# Refining a nanobody against a Capnocytophaga SCP domain-containing protein

The nanobody covered two neighbouring areas of this Capnocytophaga SCP domain-containing protein: a helical patch rich in aromatic side chains, and an exposed strand edge flanked by helices and loops.

Target sequence: MYKFFLTLILASGLMGGHQASNVFCQNRAVITQSKHLYDSEVRSLSLAQLQTIMIDYINSIRKKHKLPPYTIFDHPLAQEHSKYLFESGKDKELDWNDHFDAEGKSIFWRMKATKIRFKDVGENIVTVPPGATVRQLVDAWMESTMGHREALLSTEYKQVIIGHHPGSNNVVLDLVTLDDEK

Starting nanobody: DVQLVESGGGLVQPGGSLRLSCAASGFTVSSYDMSWFRQAPGKEREFIGAILSRGGTTYYAVSEKGRFTISRDNSKNTLYLQMNSLRPEDTAVYYCAALSADYPGGYVRYTLYWGQGTLVTVSS

Binder residues from the framework and all three CDR loops surrounded target Trp109 in the helical patch, while CDR3 made backbone hydrogen bonds to target Val121 and Glu123 on the strand. Numbering is sequential along each chain, not an antibody scheme.

Every verdict on binding, like every structure, came from prediction rather than measurement. Each step made replacements in the incumbent, the best binder so far, and was judged against it.

## Step 1: Tyr107Lys and Arg109Leu

In CDR3, Tyr107 lay against target Asn124, Gly147, His148 and Ala151 and hydrogen-bonded to Tyr157, while binder Arg109 formed salt bridges with target Asp120 and Glu156. The modelled interaction got weaker, and the starting design stayed. No reliable pose emerged; losing the ring, the salt bridges or both may have been responsible.

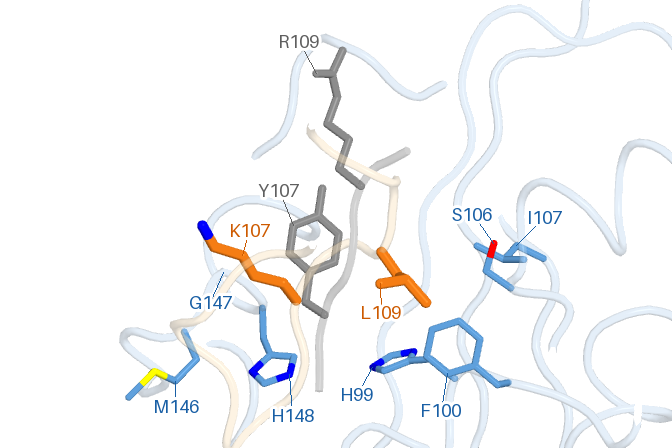
Tyr107Lys and Arg109Leu (old side chains gray, new orange) with target residues in blue, including His99, Gly147 and His148. Only one of the repeated predictions is pictured each time, with dashes for its possible hydrogen bonds; the description keeps to bonds found in a majority of the models.

## Step 2: Gly106Gln and Arg109Glu

The backbone of CDR3 Gly106 hydrogen-bonded to target His148, and binder Arg109 faced its two acidic partners. This pair was predicted to be damaging and was dropped. The binding pose was uncertain, though a glutamate would plausibly be repelled where arginine had been attracted.

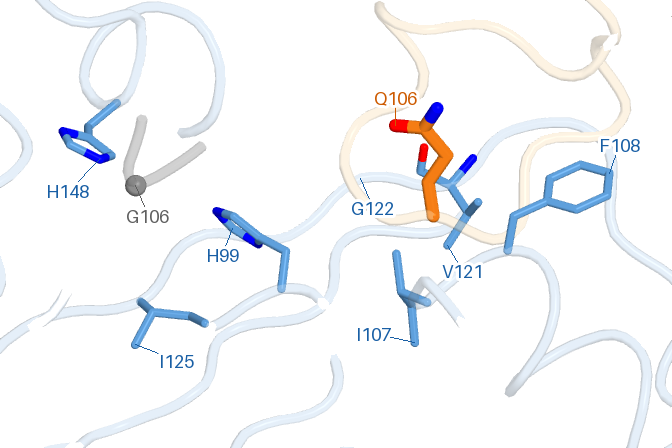
Gly106Gln, overlaid on the incumbent's pose, with target His99, Ile125 and His148.

## Step 3: Ala101Val and Tyr103Arg

Neither CDR3 residue had a consistent target contact. The modelled interface improved, and both replacements were carried forward.

Val101 and Arg103 both rested against target Trp96. Binder Tyr110 gained contact with target Val121, while binder Tyr59 lost a hydrogen bond to target Ala113. Covering the tryptophan probably helped, since valine adds nonpolar surface and arginine can lie along an aromatic ring, but neither could be credited alone.

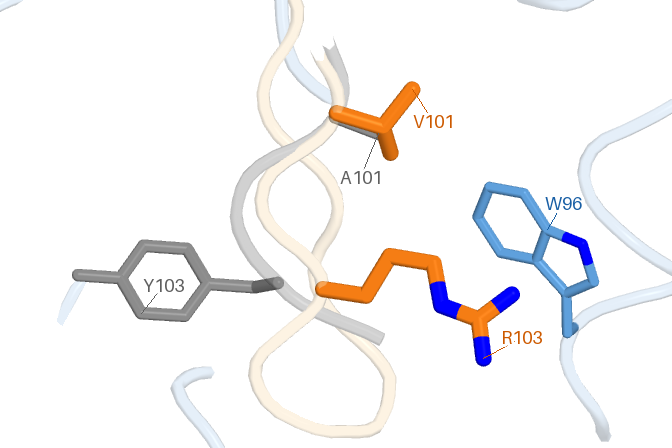
Ala101Val and Tyr103Arg with target Trp96.

## Step 4: Tyr59Asp and Arg109Ser

Tyr59 in CDR2 touched target Lys105 and Ala113; binder Arg109 now paired only with target Glu156. The modelled interaction got much weaker, so the incumbent stood. The variant could not be placed reliably, perhaps because shorter side chains withdrew support from both areas at once.

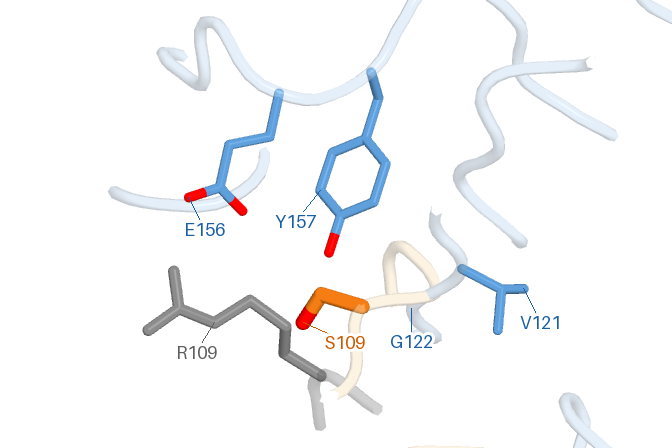
Arg109Ser, overlaid on the incumbent's pose, with target Glu156 and Tyr157.

## Step 5: Arg109Ile

Here the arginine paired with target Glu156 was replaced alone. The change was predicted to be severely damaging and was discarded. Although no dependable pose resulted, this suggested a need for a long, positive side chain, consistent with the earlier leucine, glutamate and serine variants.

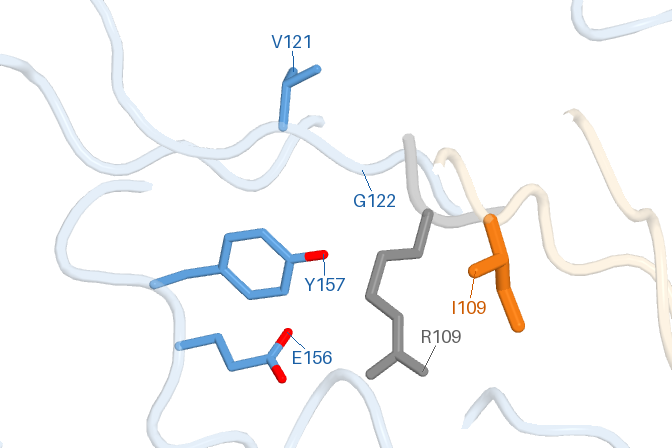
Arg109Ile, overlaid on the incumbent's pose, with target Val121, Gly122, Glu156 and Tyr157.

## Step 6: Pro104Ser

Pro104 in CDR3 touched target Gly147 and shared a backbone hydrogen bond with it. With serine, the modelled interaction got much stronger, giving a new incumbent.

Ser104 hydrogen-bonded to the backbone of target Gly147, and binder Gly106 gained a backbone bond with target Ile125. Removing proline's rigid ring probably let the loop pair further along the strand.

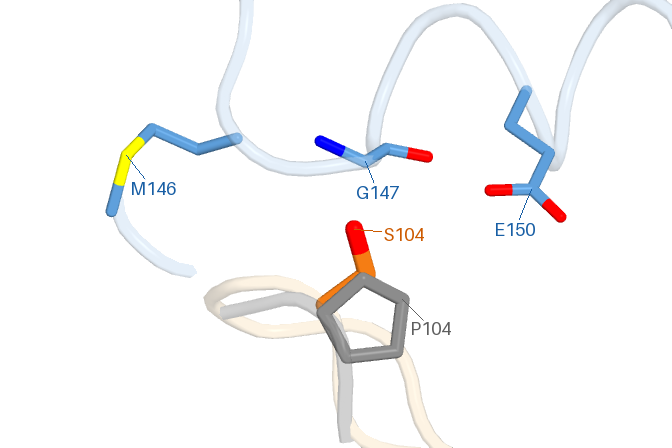
Pro104Ser with target Met146, Gly147 and Glu150.

## Step 7: Arg103Phe and Gly106Pro

Binder Arg103 covered target Trp96, and binder Gly106 bonded to target Ile125. The modelled interface deteriorated sharply, and neither replacement was kept. No convincing pose was found. Proline restricts the backbone and lacks an amide hydrogen, so it may have disrupted strand pairing.

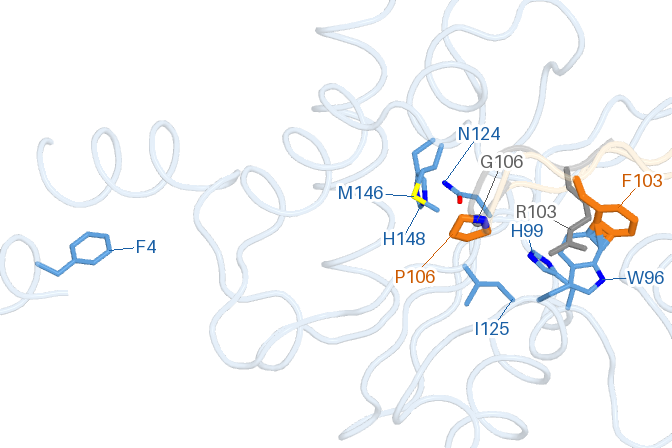
Arg103Phe and Gly106Pro with target Trp96, Ile125 and His148.

## Step 8: Ser104Gln and Tyr107Ile

Ser104 bonded to target Gly147, while binder Tyr107 sat among target Gly147, Glu150, Ala151, Tyr157 and Leu175. The pair was predicted to be highly damaging and was set aside.

Ile107 kept much of the packing but not the hydrogen bond to target Tyr157. Gln104 found no stable partner, and binder Gly106 lost its bond to target Ile125. Nonpolar contact apparently could not make up for these hydrogen bonds.

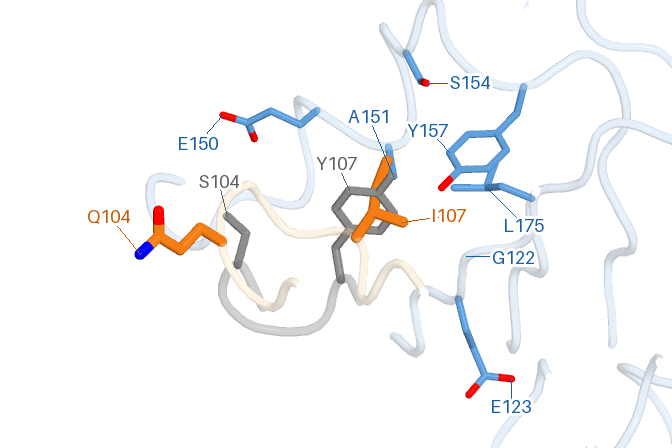
Ser104Gln and Tyr107Ile with target Glu150, Ala151, Tyr157 and Leu175.

## Step 9: Arg103Gly and Gly106Ser

Arg103 lay on target Trp96, and binder Gly106 held target Ile125 through its backbone. The modelled interaction got weaker, leaving the incumbent in place.

Ser106 kept that bond and added others to target His99 and His148. However, Gly103 no longer reached the target, and binder Tyr107 and Val108 lost some packing, which may have outweighed the gains.

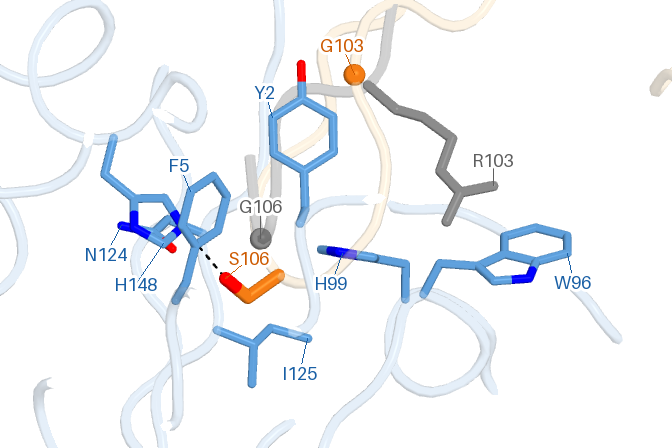
Arg103Gly and Gly106Ser with target Trp96, His99, Ile125 and His148.

## Step 10: Ala50Trp and Arg54Val

In CDR2, Ala50 touched target Trp109, while binder Arg54 hydrogen-bonded to target Asn97 and contacted Phe100 and Gly104. The modelled interface deteriorated greatly, and the pair was rejected. Without a trustworthy pose, crowding of target Trp109 and loss of arginine's reach both remained possible causes.

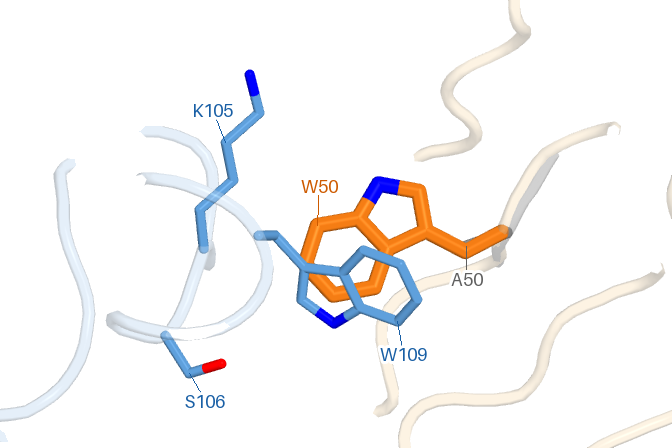
Ala50Trp, overlaid on the incumbent's pose, with target Lys105, Ser106 and Trp109.

## Step 11: Leu99Ile and Ser104Val

CDR3 Leu99 nestled against target Phe108 and Trp109, and binder Ser104 bonded to target Gly147. A much weaker modelled interaction ruled this variant out. Its placement was unresolved, but valine lacks serine's hydroxyl, and both new side chains branch near the backbone, possibly straining the loop.

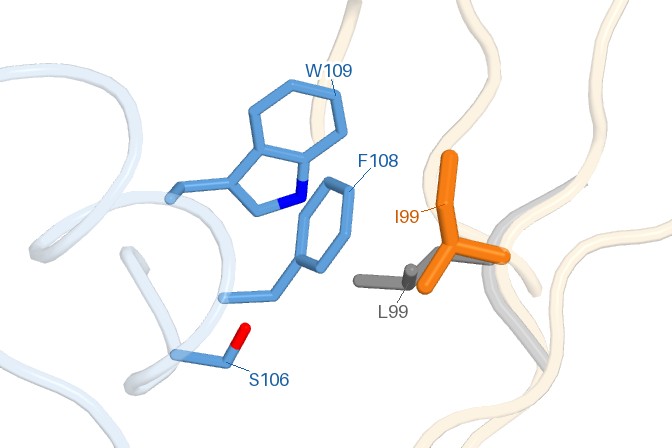
Leu99Ile with target Ser106, Phe108 and Trp109.

## Step 12: Gly55Leu and Gly106Ser

Gly55 in CDR2 had no lasting contact, and Gly106 had its backbone bond to target Ile125. Together the replacements were predicted to be advantageous, and both joined the incumbent.

Leu55 reached target Glu103, while binder Ser106 hydrogen-bonded to target His99, Asn124, Ile125 and His148. A small hydroxyl side chain seemed to suit this polar site, suggesting that Arg103Gly was the liability in step 9, although Gly106Ser was never tested alone.

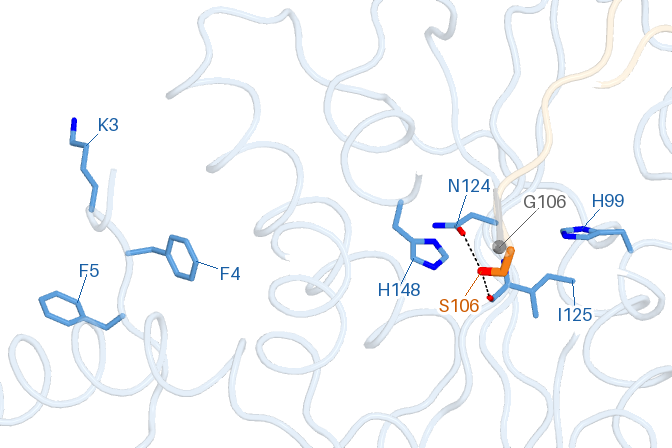
Gly106Ser with target His99, Asn124, Ile125 and His148.

## Step 13: Tyr107Leu and Tyr110His

Tyr107 packed broadly and bonded to target Tyr157. CDR3 Tyr110 covered target Ser106, Ile107, Phe108 and Val121. Replacing both was predicted to be very damaging, so the tyrosines stayed. No pose was well supported; the smaller side chains probably filled these sites poorly.

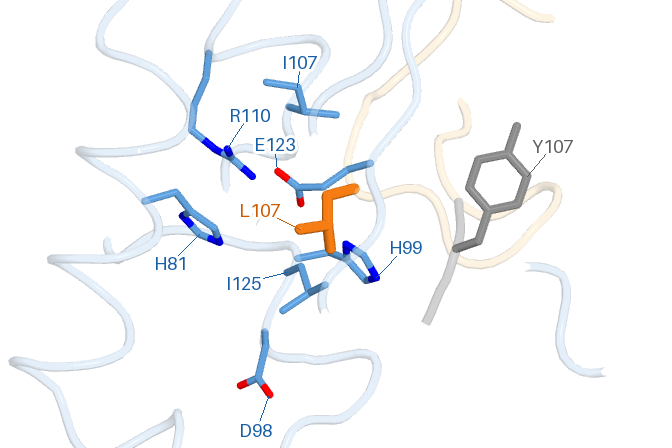
Tyr107Leu, overlaid on the incumbent's pose, with target His99, Glu123 and Ile125.

## Step 14: Thr57Arg and Arg103Tyr

Thr57 in CDR2 hydrogen-bonded to the backbone of target Glu103, and binder Arg103 touched target Trp96. The modelled interface deteriorated markedly, and the incumbent remained.

Arg57 only grazed target Ala102 and Glu103, whereas Tyr103 still met the tryptophan. The lost threonine bond may have mattered, but contacts elsewhere also shifted, leaving the cause unclear.

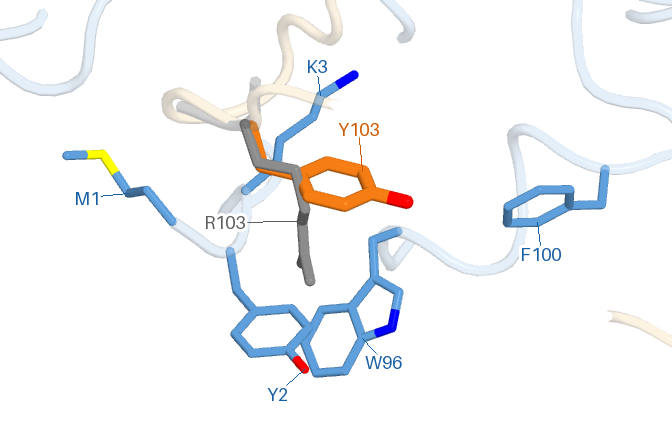
Arg103Tyr with target Trp96 and Phe100.

## Step 15: Val108Asn

CDR3 Val108 contacted target Trp96, His99 and Glu123, and paired with the last through its backbone. This single replacement made the modelled interaction far weaker and was not retained. No credible pose was obtained. Asparagine is similar in size but polar, so the site probably favored nonpolar packing and valine's preference for strands.

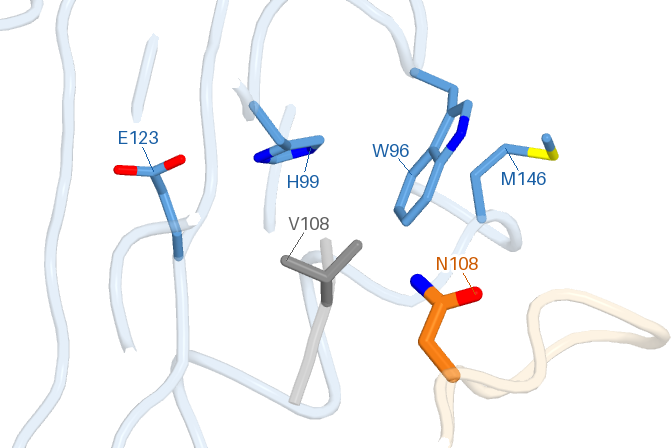
Val108Asn, overlaid on the incumbent's pose, with target Trp96, His99, Glu123 and Met146.

## Step 16: Val101Lys

Val101 rested on target Trp96. Lysine was predicted to be strongly damaging, and valine was kept. The new contacts could not be established, but a long, charged side chain likely fitted badly where a compact, nonpolar one had sat.

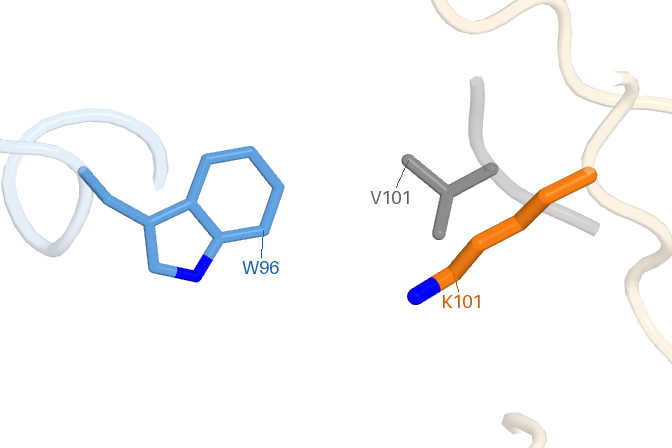
Val101Lys with target Trp96.

## Step 17: Gly105Leu and Ser106Met

CDR3 Gly105 shared a backbone bond with target Met146, beside the polar network of binder Ser106. The modelled interface deteriorated substantially, and neither replacement was adopted.

Leu105 touched target Met146 but lost the backbone bond. Met106 kept its backbone bonds and contacted target Leu94, Asp95, Ile125 and His148, but serine's side-chain bonds were gone. Added packing apparently did not repay those losses.

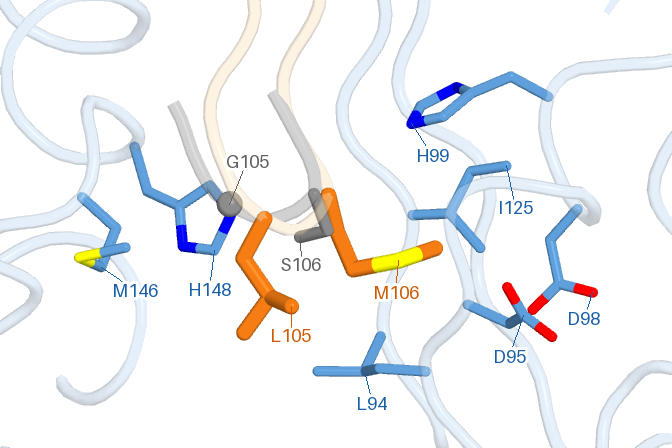
Gly105Leu and Ser106Met with target Leu94, Asp95, Ile125, Met146 and His148.

## The resulting design

The best design came from step 12 and carried Gly55Leu, Ala101Val, Tyr103Arg, Pro104Ser and Gly106Ser. Its modelled interaction was much stronger than the starting one, and its interface was predicted with confidence.

Final nanobody: DVQLVESGGGLVQPGGSLRLSCAASGFTVSSYDMSWFRQAPGKEREFIGAILSRLGTTYYAVSEKGRFTISRDNSKNTLYLQMNSLRPEDTAVYYCAALSVDRSGSYVRYTLYWGQGTLVTVSS

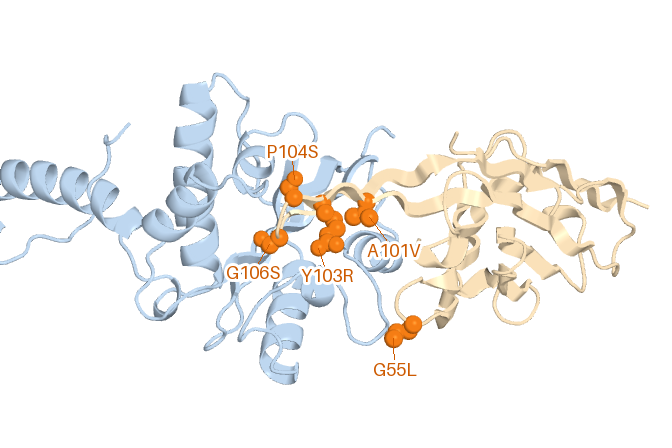
The final complex, with the target pale blue, the binder pale orange and the replaced side chains as orange spheres.

## What this target wants from a binder

The predictions favored a CDR3 that followed the target strand from Val121 to Ile125. Single replacements gave the clearest evidence: serine over proline at binder position 104, compact nonpolar valines at 101 and 108 against target Trp96, and arginine at 109 opposite target Glu156.

Paired replacements suggested, less firmly, keeping binder Arg103, Gly105 and Ser106, with large aromatic tyrosines at 107 and 110. Around target Trp109, the favored binder had a small Ala50 and a nonpolar Leu99, while its Arg54, Leu55, Thr57 and Tyr59 supplied hydrogen bonds and packing nearby.

The predictions argued against removing the positive charge at binder position 109, making 101 or 108 polar, stiffening or crowding positions 104 to 106, and trading established hydrogen bonds for hydrophobic bulk.